Engineer: The target is a zinc-binding domain-containing protein from Sphingomonadaceae.
Target sequence: MRYDRGGGQHPTSLFEAAAFQYSLEVRCPTCRHRVVFDAHALWWLFERKGWDARLSAVAKRLRCLPCSHHRQGASAARPIIALVRATPTSTSLPLPPARDWKRAVNRFR
Starting binder sequence: MSKAEKILARYFDVERIREALEELVRNPESPVIGFAPPGQEEAFVVRSLIANGFVPEDLSEEQKREVGRAVLEFYREVAEENQ

This is the structural model for those sequences.
Amino acid sequence: MRYDRGGGQHPTSLFEAAAFQYSLEVRCPTCRHRVVFDAHALWWLFERKGWDARLSAVAKRLRCLPCSHHRQGASAARPIIALVRATPTSTSLPLPPARDWKRAVNRFR
Amino acid sequence: MSKAEKILARYFDVERIREALEELVRNPESPVIGFAPPGQEEAFVVRSLIANGFVPEDLSEEQKREVGRAVLEFYREVAEENQ
């Protein structure tokens, strides 16, 4: 968790983003494609994969499908990640089972 | 009808999916096809299609991979046709 000059709390990981009720906006700078992921769903993906769940490490794990597949073999630009309060629009990922989320919350403190 | 369309037609209403993919070409905020980790593209697409009622839930894992590949190829064709 990072604190600004006014004492405001800023999540720095997927777990913190989910716990503070943020969503993650993922946007392709090339083709402007944009989706909003539920932070719990992204956290659960990263947890199952054992990936670094710091927000600074999220973009490298994601590829814009319209760009990547339309251009066939071309590397898409890294997506831009932002914390938002918007309702998730992505349906590509399951939410964590309640037990797994509760267990993670109990370990966080 | 393209090879991708013929594959998809075995499982569901291809015209409905074509309309959704055409909307994605026009509207970058459409949720049908989005972002995925490399190597998981097909699984992410199929899960989104099932959640949005395009694809039956009872497909086998092999059928899901086949559908996912076909939808991604079909999107490429639709995008080229609308450019």

Analyst: Everything that follows is computed, not measured: a structure prediction model supplies the poses, and its scoring of the interface, not a lab assay, settles each outcome.

Engineer: The first step makes three substitutions in the binder: Glu29 to Leu, Tyr75 to Lys and Glu80 to Arg. Should I prioritize this trio when choosing which binders to make?

Analyst: No, deprioritize it; binding is predicted to fall, so the parent stays as it is. In the parent, Glu29 sits in a loop, where it packs against the target's Arg34 and forms a salt bridge with it. Leu29 keeps the packing but has no charge to offer. On helix 4, Tyr75 rests on the target's Pro66. Lys75 still does, and adds contact with His69 plus hydrogen bonds to His69 and the backbone of Leu65. Glu80 only grazes the target's His70, and Arg80 finds no lasting contact. Losing the negative charge opposite Arg34 may contribute, but the three changes can't be separated.

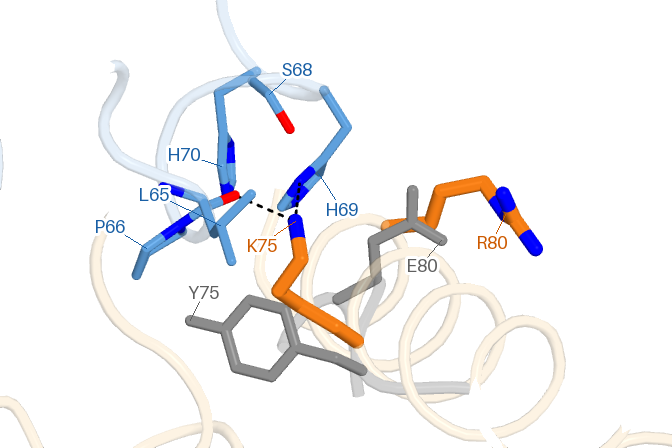
Close-up of Tyr75 to Lys and Glu80 to Arg beside the target's Leu65, Pro66, Ser68, His69 and His70, with old side chains in gray, new ones in orange and target residues in blue. Each close-up shows one of several predicted models, with close polar atoms joined by dashes; some don't hold up in repeat predictions, and the text doesn't count them.

Engineer: Next come two neighbors in the same binder loop, Phe35 to Lys and Ala36 to Phe. Is the interaction with the target likely to be reinforced?

Analyst: No, it is likely undermined, and by a large predicted margin. The parent is kept. Phe35 is the binder's most connected residue, touching the target's Val26, Arg27, Cys28, His33, Arg34, Val35, Phe37, Arg63, Cys64 and Pro79. Ala36 packs on the target's Leu65 and shares a backbone-to-backbone hydrogen bond with Arg63. The model can't place the double variant reliably, so there are no new contacts to compare. A charged lysine is probably a poor substitute for an aromatic ring in such an enclosed spot, though the bulkier residue at 36 could share the blame.

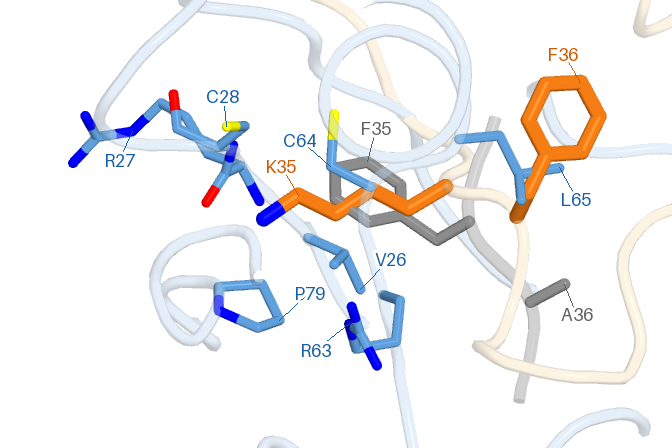
Close-up of Phe35 to Lys and Ala36 to Phe, laid onto the earlier design's pose, with the target's Val26, Arg27, Cys28, Arg63, Cys64, Leu65 and Pro79.

Engineer: The third step combines Glu29 to Asp in the loop with Glu41 to Leu and Phe44 to Tyr on helix 3. Is that a neutral change as far as binding goes?

Analyst: No, it's detrimental, with a large predicted loss, and the parent stands. Before the change, Glu29 pairs with the target's Arg34, Glu41 packs on Leu65, and Phe44 lies against Leu45, Ser92 and Leu93. Afterward the predicted pose is too uncertain to read contacts from. Asp29 keeps the charge on a shorter side chain, Leu41 gives up a charge, and Tyr44 brings a polar hydroxyl to a largely greasy patch. Any of these might hurt; nothing here says which does.

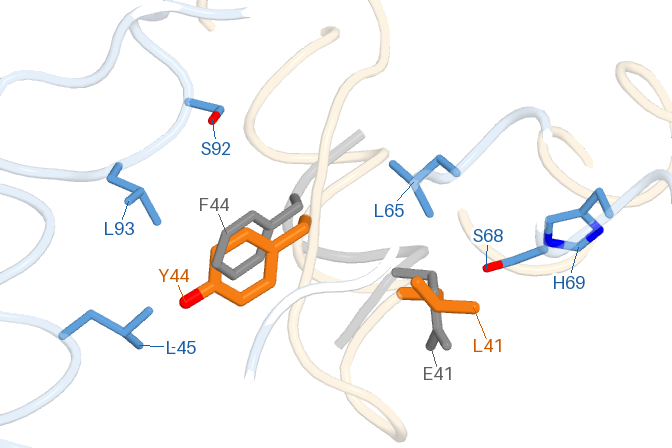
Close-up of Phe44 to Tyr and Glu41 to Leu with the target's Leu45, Leu65, Ser68, His69, Ser92 and Leu93.

Engineer: Now a single substitution, Val32 to Leu, in the binder's loop. Does it make this binder a better binder?

Analyst: Yes, it is predicted to, and Leu32 joins the parent. Neither Val32 nor Leu32 has a lasting contact with the target, so any help must be indirect. The one recorded difference is next door, where the binder's Pro31 now packs on the target's Thr89. The slightly larger side chain may settle the loop a little differently, but the contacts explain only part of this at best.

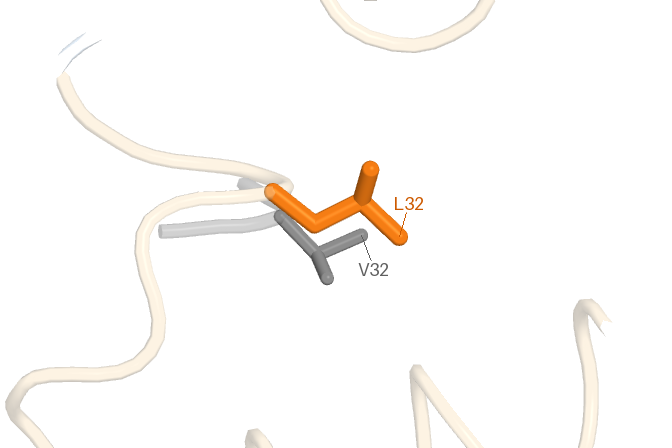
Close-up of Val32 to Leu, with no target residue close enough to be drawn.

Engineer: With Leu32 in place, the next step pairs Leu24 to Met on helix 2 with Arg47 to Ser on helix 3. Would you expect that to loosen this binder's hold on the target?

Analyst: Yes, the hold is predicted to loosen, so neither substitution is kept. Leu24 merely brushes the target's His33, whereas Met24 packs on both His33 and Pro66, an apparent gain. Arg47 lies along the target's Ser92, Leu93 and Pro94, while Ser47 reaches only Ser92. Serine is much smaller, and the contact it gives up is the likelier cause, although the pair was not split.

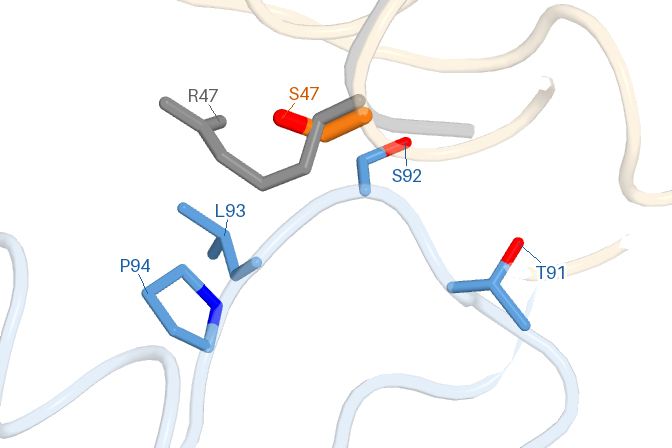
Close-up of Arg47 to Ser with the target's Thr91, Ser92, Leu93 and Pro94.

Engineer: Phe35 comes up again, this time alone: Phe35 to Trp. Any binding benefit from swapping one aromatic for another?

Analyst: None. It's a liability, and a large one by prediction; Phe35 stays. Trp35 keeps every target contact the phenylalanine has in the parent and adds Leu62. The losses are at its neighbors: the binder's Pro37 comes off the target's Leu62, Arg47 comes off Leu93, and Ser48 loses its hydrogen bond to Thr91. The larger ring system probably fits only by disturbing the residues around it. Because this is a single substitution, the loss belongs to it.

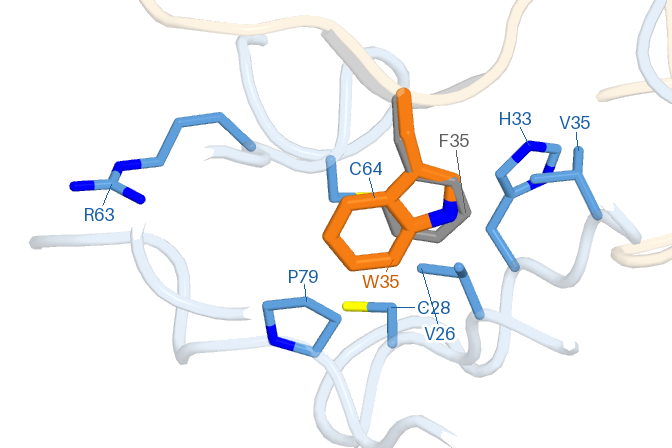
Close-up of Phe35 to Trp with the target's Val26, Cys28, His33, Val35, Arg63, Cys64 and Pro79.

Engineer: The next step has two loop substitutions, Asp13 to Ser and Ile33 to Leu. Should I prioritize them when choosing which binders to make?

Analyst: Yes, prioritize them; binding is predicted to rise, and both enter the parent. Residue 13 has no steady contact with the target before or after. Ile33 packs on the target's Leu65 and Pro66, and its backbone hydrogen-bonds to His33. Leu33 packs on Pro66 alone, while the backbone of the binder's Gly34 takes up a hydrogen bond to His33. Glu29 also loses its salt bridge with Arg34, though it still packs there, so that bridge is evidently not essential. The contact list doesn't account for the gain, and the two changes can't be ranked.

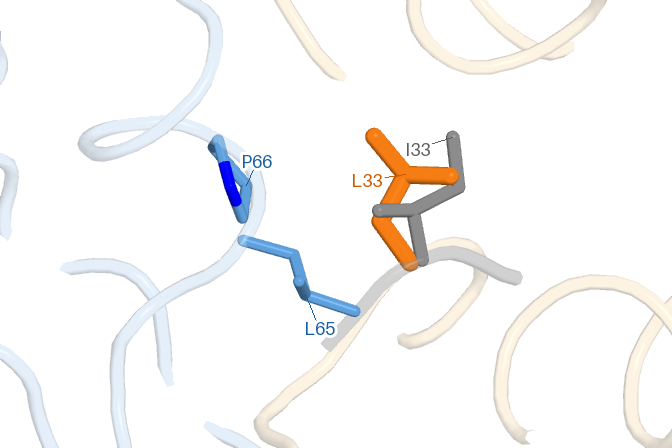
Close-up of Ile33 to Leu with the target's Leu65 and Pro66.

Engineer: On that updated parent, three substitutions arrive together: Phe44 to Leu on helix 3, Arg76 to His on helix 4, and Gln83 to Met at the chain's end. Is the interaction with the target likely to be reinforced?

Analyst: Yes, likely reinforced according to the predictions, and all three are carried forward. Phe44 touches the target's Leu45, Ser92 and Leu93; Leu44 keeps the last two, and the binder's Pro37 picks up Leu45. Arg76 packs on His69 and hydrogen-bonds to its backbone, while His76 only packs. Gln83 loses both its packing and its hydrogen bond to His70 on becoming Met, and Ala79 also comes away from His70. With fewer contacts overall, the contacts don't explain the improvement, and no one member of the trio can claim it. What does hold is that residue 44 remains greasy.

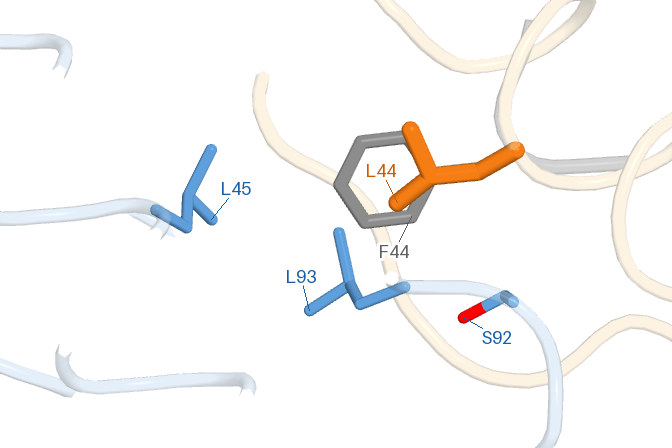
Close-up of Phe44 to Leu with the target's Leu45, Ser92 and Leu93.

Engineer: Asn52 to Glu, on helix 3, is next. Is it a neutral change as far as binding goes?

Analyst: Yes, neutral by prediction, so the parent keeps Asn52. The asparagine hydrogen-bonds to the target's Thr91, and so does the glutamate. Both side chains are polar, and the preserved bond probably explains why little changes.

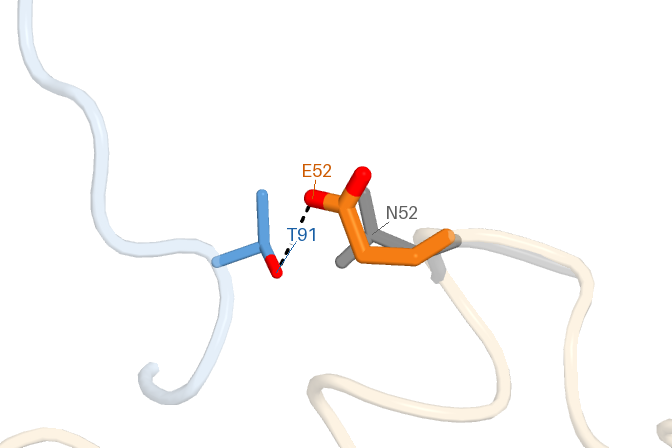
Close-up of Asn52 to Glu with the target's Thr91.

Engineer: Then Pro38 to Leu in the loop, together with Glu41 to Met on helix 3. Does the pair make this binder a better binder?

Analyst: No, a much worse one is predicted, and the parent is unchanged. Pro38 packs on the target's Arg63 and Glu41 on Leu65. In the variant, the model gives no placement firm enough to show what replaces those contacts. As in the step with Leu41, the glutamate's charge gives way to a greasy side chain. That loss may matter, but Glu41 has never been changed alone, and Pro38 may be just as important.

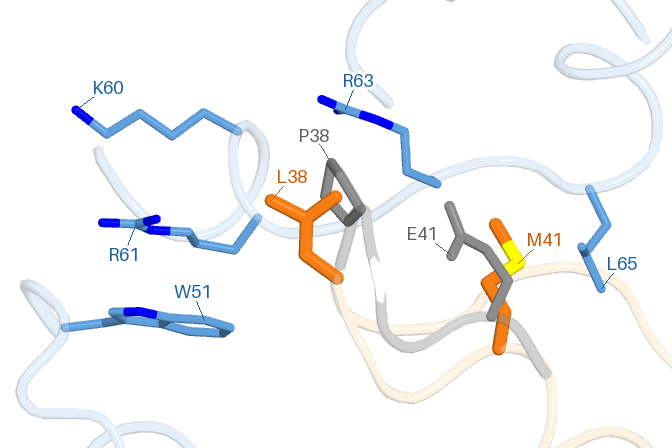
Close-up of Pro38 to Leu and Glu41 to Met with the target's Trp51, Lys60, Arg61, Arg63 and Leu65.

Engineer: Ala79 to Met, on helix 4, puts in a much longer side chain. Would you expect it to loosen this binder's hold on the target?

Analyst: No, the predicted hold is unchanged, and Ala79 remains. In the current parent the alanine has no lasting contact with the target, and the methionine makes none either. Extra size that never settles on the target probably has little to contribute.

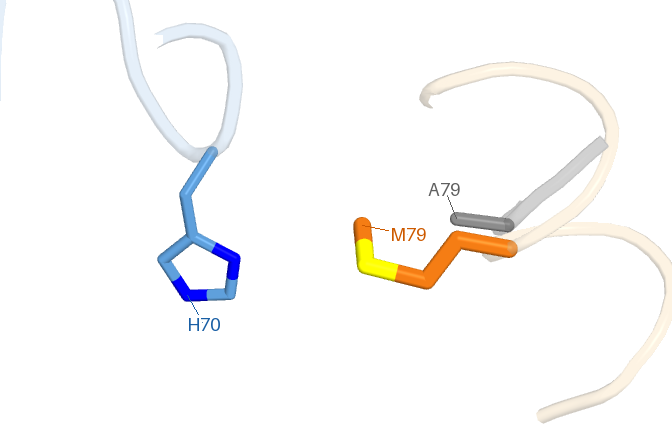
Close-up of Ala79 to Met with the target's His70.

Engineer: A triple substitution in the loop follows: Pro28 to Asn, Glu29 to Lys and Phe35 to Trp. Any binding benefit from it?

Analyst: None. It's a liability, with a large predicted loss, and the parent holds. Pro28 packs on the target's Arg32, and its backbone hydrogen-bonds to His33 and to the backbone of Arg34. Glu29 packs on Arg34, and Phe35 fills its usual pocket. The variant yields no dependable pose. Trp35 was already costly by itself on an earlier parent, and Lys29 would set a positive charge against Arg34, which likely repels it. The share due to Asn28 is unknown.

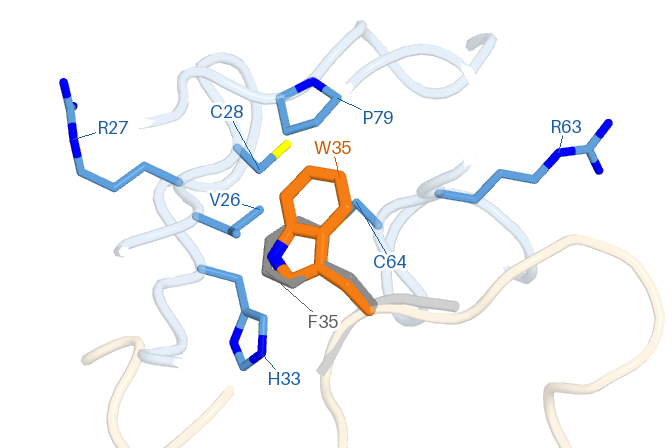
Close-up of Phe35 to Trp, from the triple substitution, with the target's Val26, Arg27, Cys28, His33, Arg63, Cys64 and Pro79.

Engineer: Gln40 to Glu adds a negative charge in the loop just before helix 3. Should I prioritize it when choosing which binders to make?

Analyst: No particular reason to; predicted binding is unchanged, and Gln40 stays. The glutamine just grazes the target's Leu45 and Lys49, while Glu40 forms a salt bridge with Lys49. The new charge pair may be offset by the cost of pulling both groups out of water, so a visible new contact need not bring a gain.

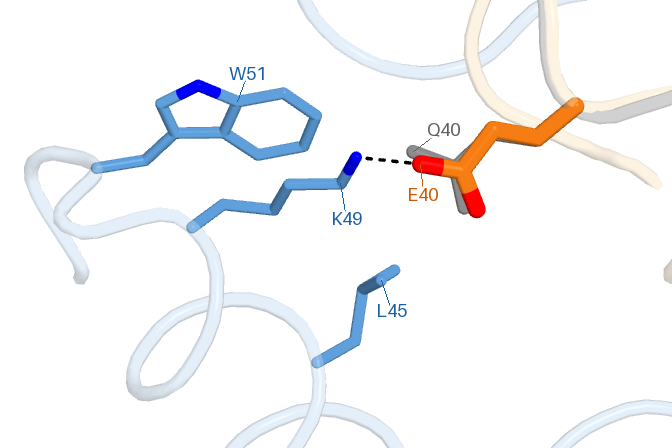
Close-up of Gln40 to Glu with the target's Leu45, Lys49 and Trp51.

Engineer: The next pair is Leu24 to Ile on helix 2 and Phe35 to His in the loop. Is the interaction with the target likely to be reinforced?

Analyst: No, likely undermined, with another large predicted drop; the parent is retained. Leu24 lightly touches the target's His33 and Pro66, while Phe35 holds its broad set of contacts. No trustworthy pose emerges for the variant. Histidine is aromatic but smaller and more polar than phenylalanine, so it probably fills this pocket less well. Ile24 can't be cleared, since the two were changed together.

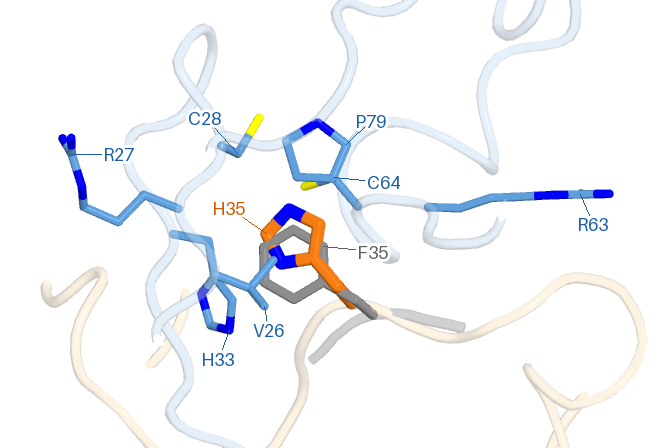
Close-up of Phe35 to His with the target's Val26, Arg27, Cys28, His33, Arg63, Cys64 and Pro79.

Engineer: Leu72 to Ser, on helix 4, is a single substitution. Is it a neutral change as far as binding goes?

Analyst: No, it's detrimental, and the predicted loss is large, so Leu72 is kept. The leucine packs on the target's His69; the serine doesn't touch the target steadily. Elsewhere, the binder's Pro37 loses Leu45, and Ser48 loses both its hydrogen bond to Thr91 and its packing on Ser92. A small polar side chain probably can't replace the greasy bulk that helps hold helix 4 in place. This result can be assigned to residue 72 alone.

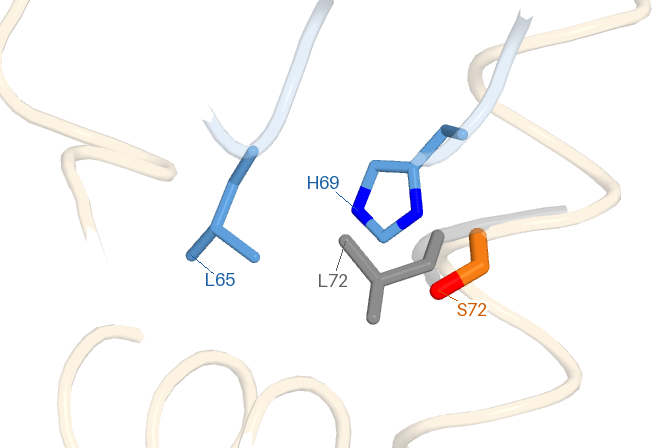
Close-up of Leu72 to Ser with the target's Leu65 and His69.

Engineer: And Tyr75 to Trp, also on helix 4: does it make this binder a better binder?

Analyst: No, it's predicted to be no different, so the parent keeps Tyr75. Both aromatic rings pack on the target's Pro66. Trp75 adds a hydrogen bond to the backbone of Pro66, yet that brings no predicted gain. The shared aromatic packing is probably what counts most here.

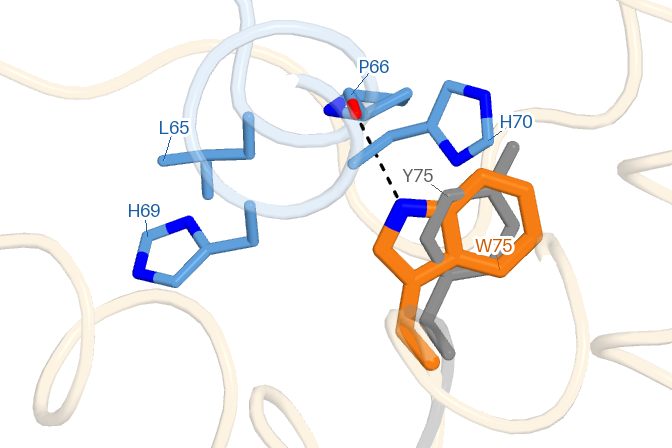
Close-up of Tyr75 to Trp with the target's Leu65, Pro66, His69 and His70.

Engineer: Where does that leave the best design?

Analyst: It is the parent that came out of the step with Leu44, His76 and Met83. It carries six substitutions relative to the start: Asp13 to Ser, Val32 to Leu, Ile33 to Leu, Phe44 to Leu, Arg76 to His and Gln83 to Met. Its predicted binding is far better than the starting design's.
Best design: MSKAEKILARYFSVERIREALEELVRNPESPLLGFAPPGQEEALVVRSLIANGFVPEDLSEEQKREVGRAVLEFYHEVAEENM

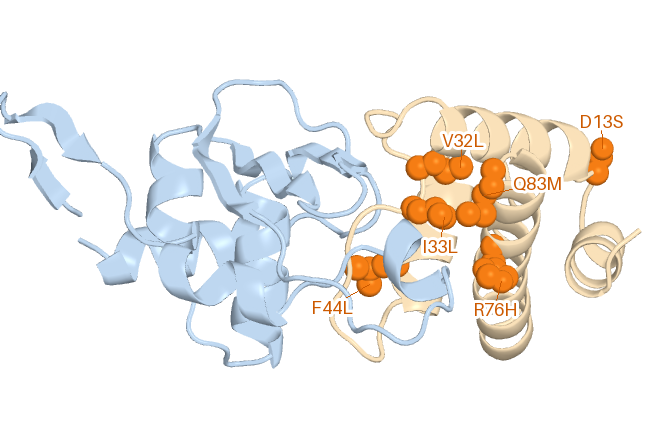
The whole complex of the best design, with the target in pale blue, the binder in pale orange and the side chains that differ from the start as orange spheres.

Engineer: So what does this target want from a binder?

Analyst: Above all, the predictions favor phenylalanine at binder position 35, set among the target's Val26, Cys28, Val35, Phe37, Cys64 and Pro79. Tryptophan fails there alone, and lysine and histidine fail in company. Around it, the loop from Pro28 to Pro38 lines up backbone hydrogen bonds with the target's His33, Arg34, Arg63 and Leu65. Leu32 helps by itself, and Leu33 belongs to a pair that helps.

The helices need greasy contacts in a few places. Position 72 wants leucine against His69, not a small polar residue. Position 44 suits leucine against Ser92 and Leu93, while tyrosine appears only in a losing trio. An aromatic at 75 fits Pro66, and a long side chain at 47 seems useful along Ser92 to Pro94, though that rests on a paired change.

More tentatively, keep Glu29 near Arg34, and keep Pro38 and Glu41, since every change to them came in a losing combination. Positions 40, 52 and 79 tolerate the substitutions tried but gain nothing from them. The predictions advise against crowding or polarizing the Phe35 pocket, placing positive charge opposite Arg34, and counting a new hydrogen bond or salt bridge as an improvement in itself.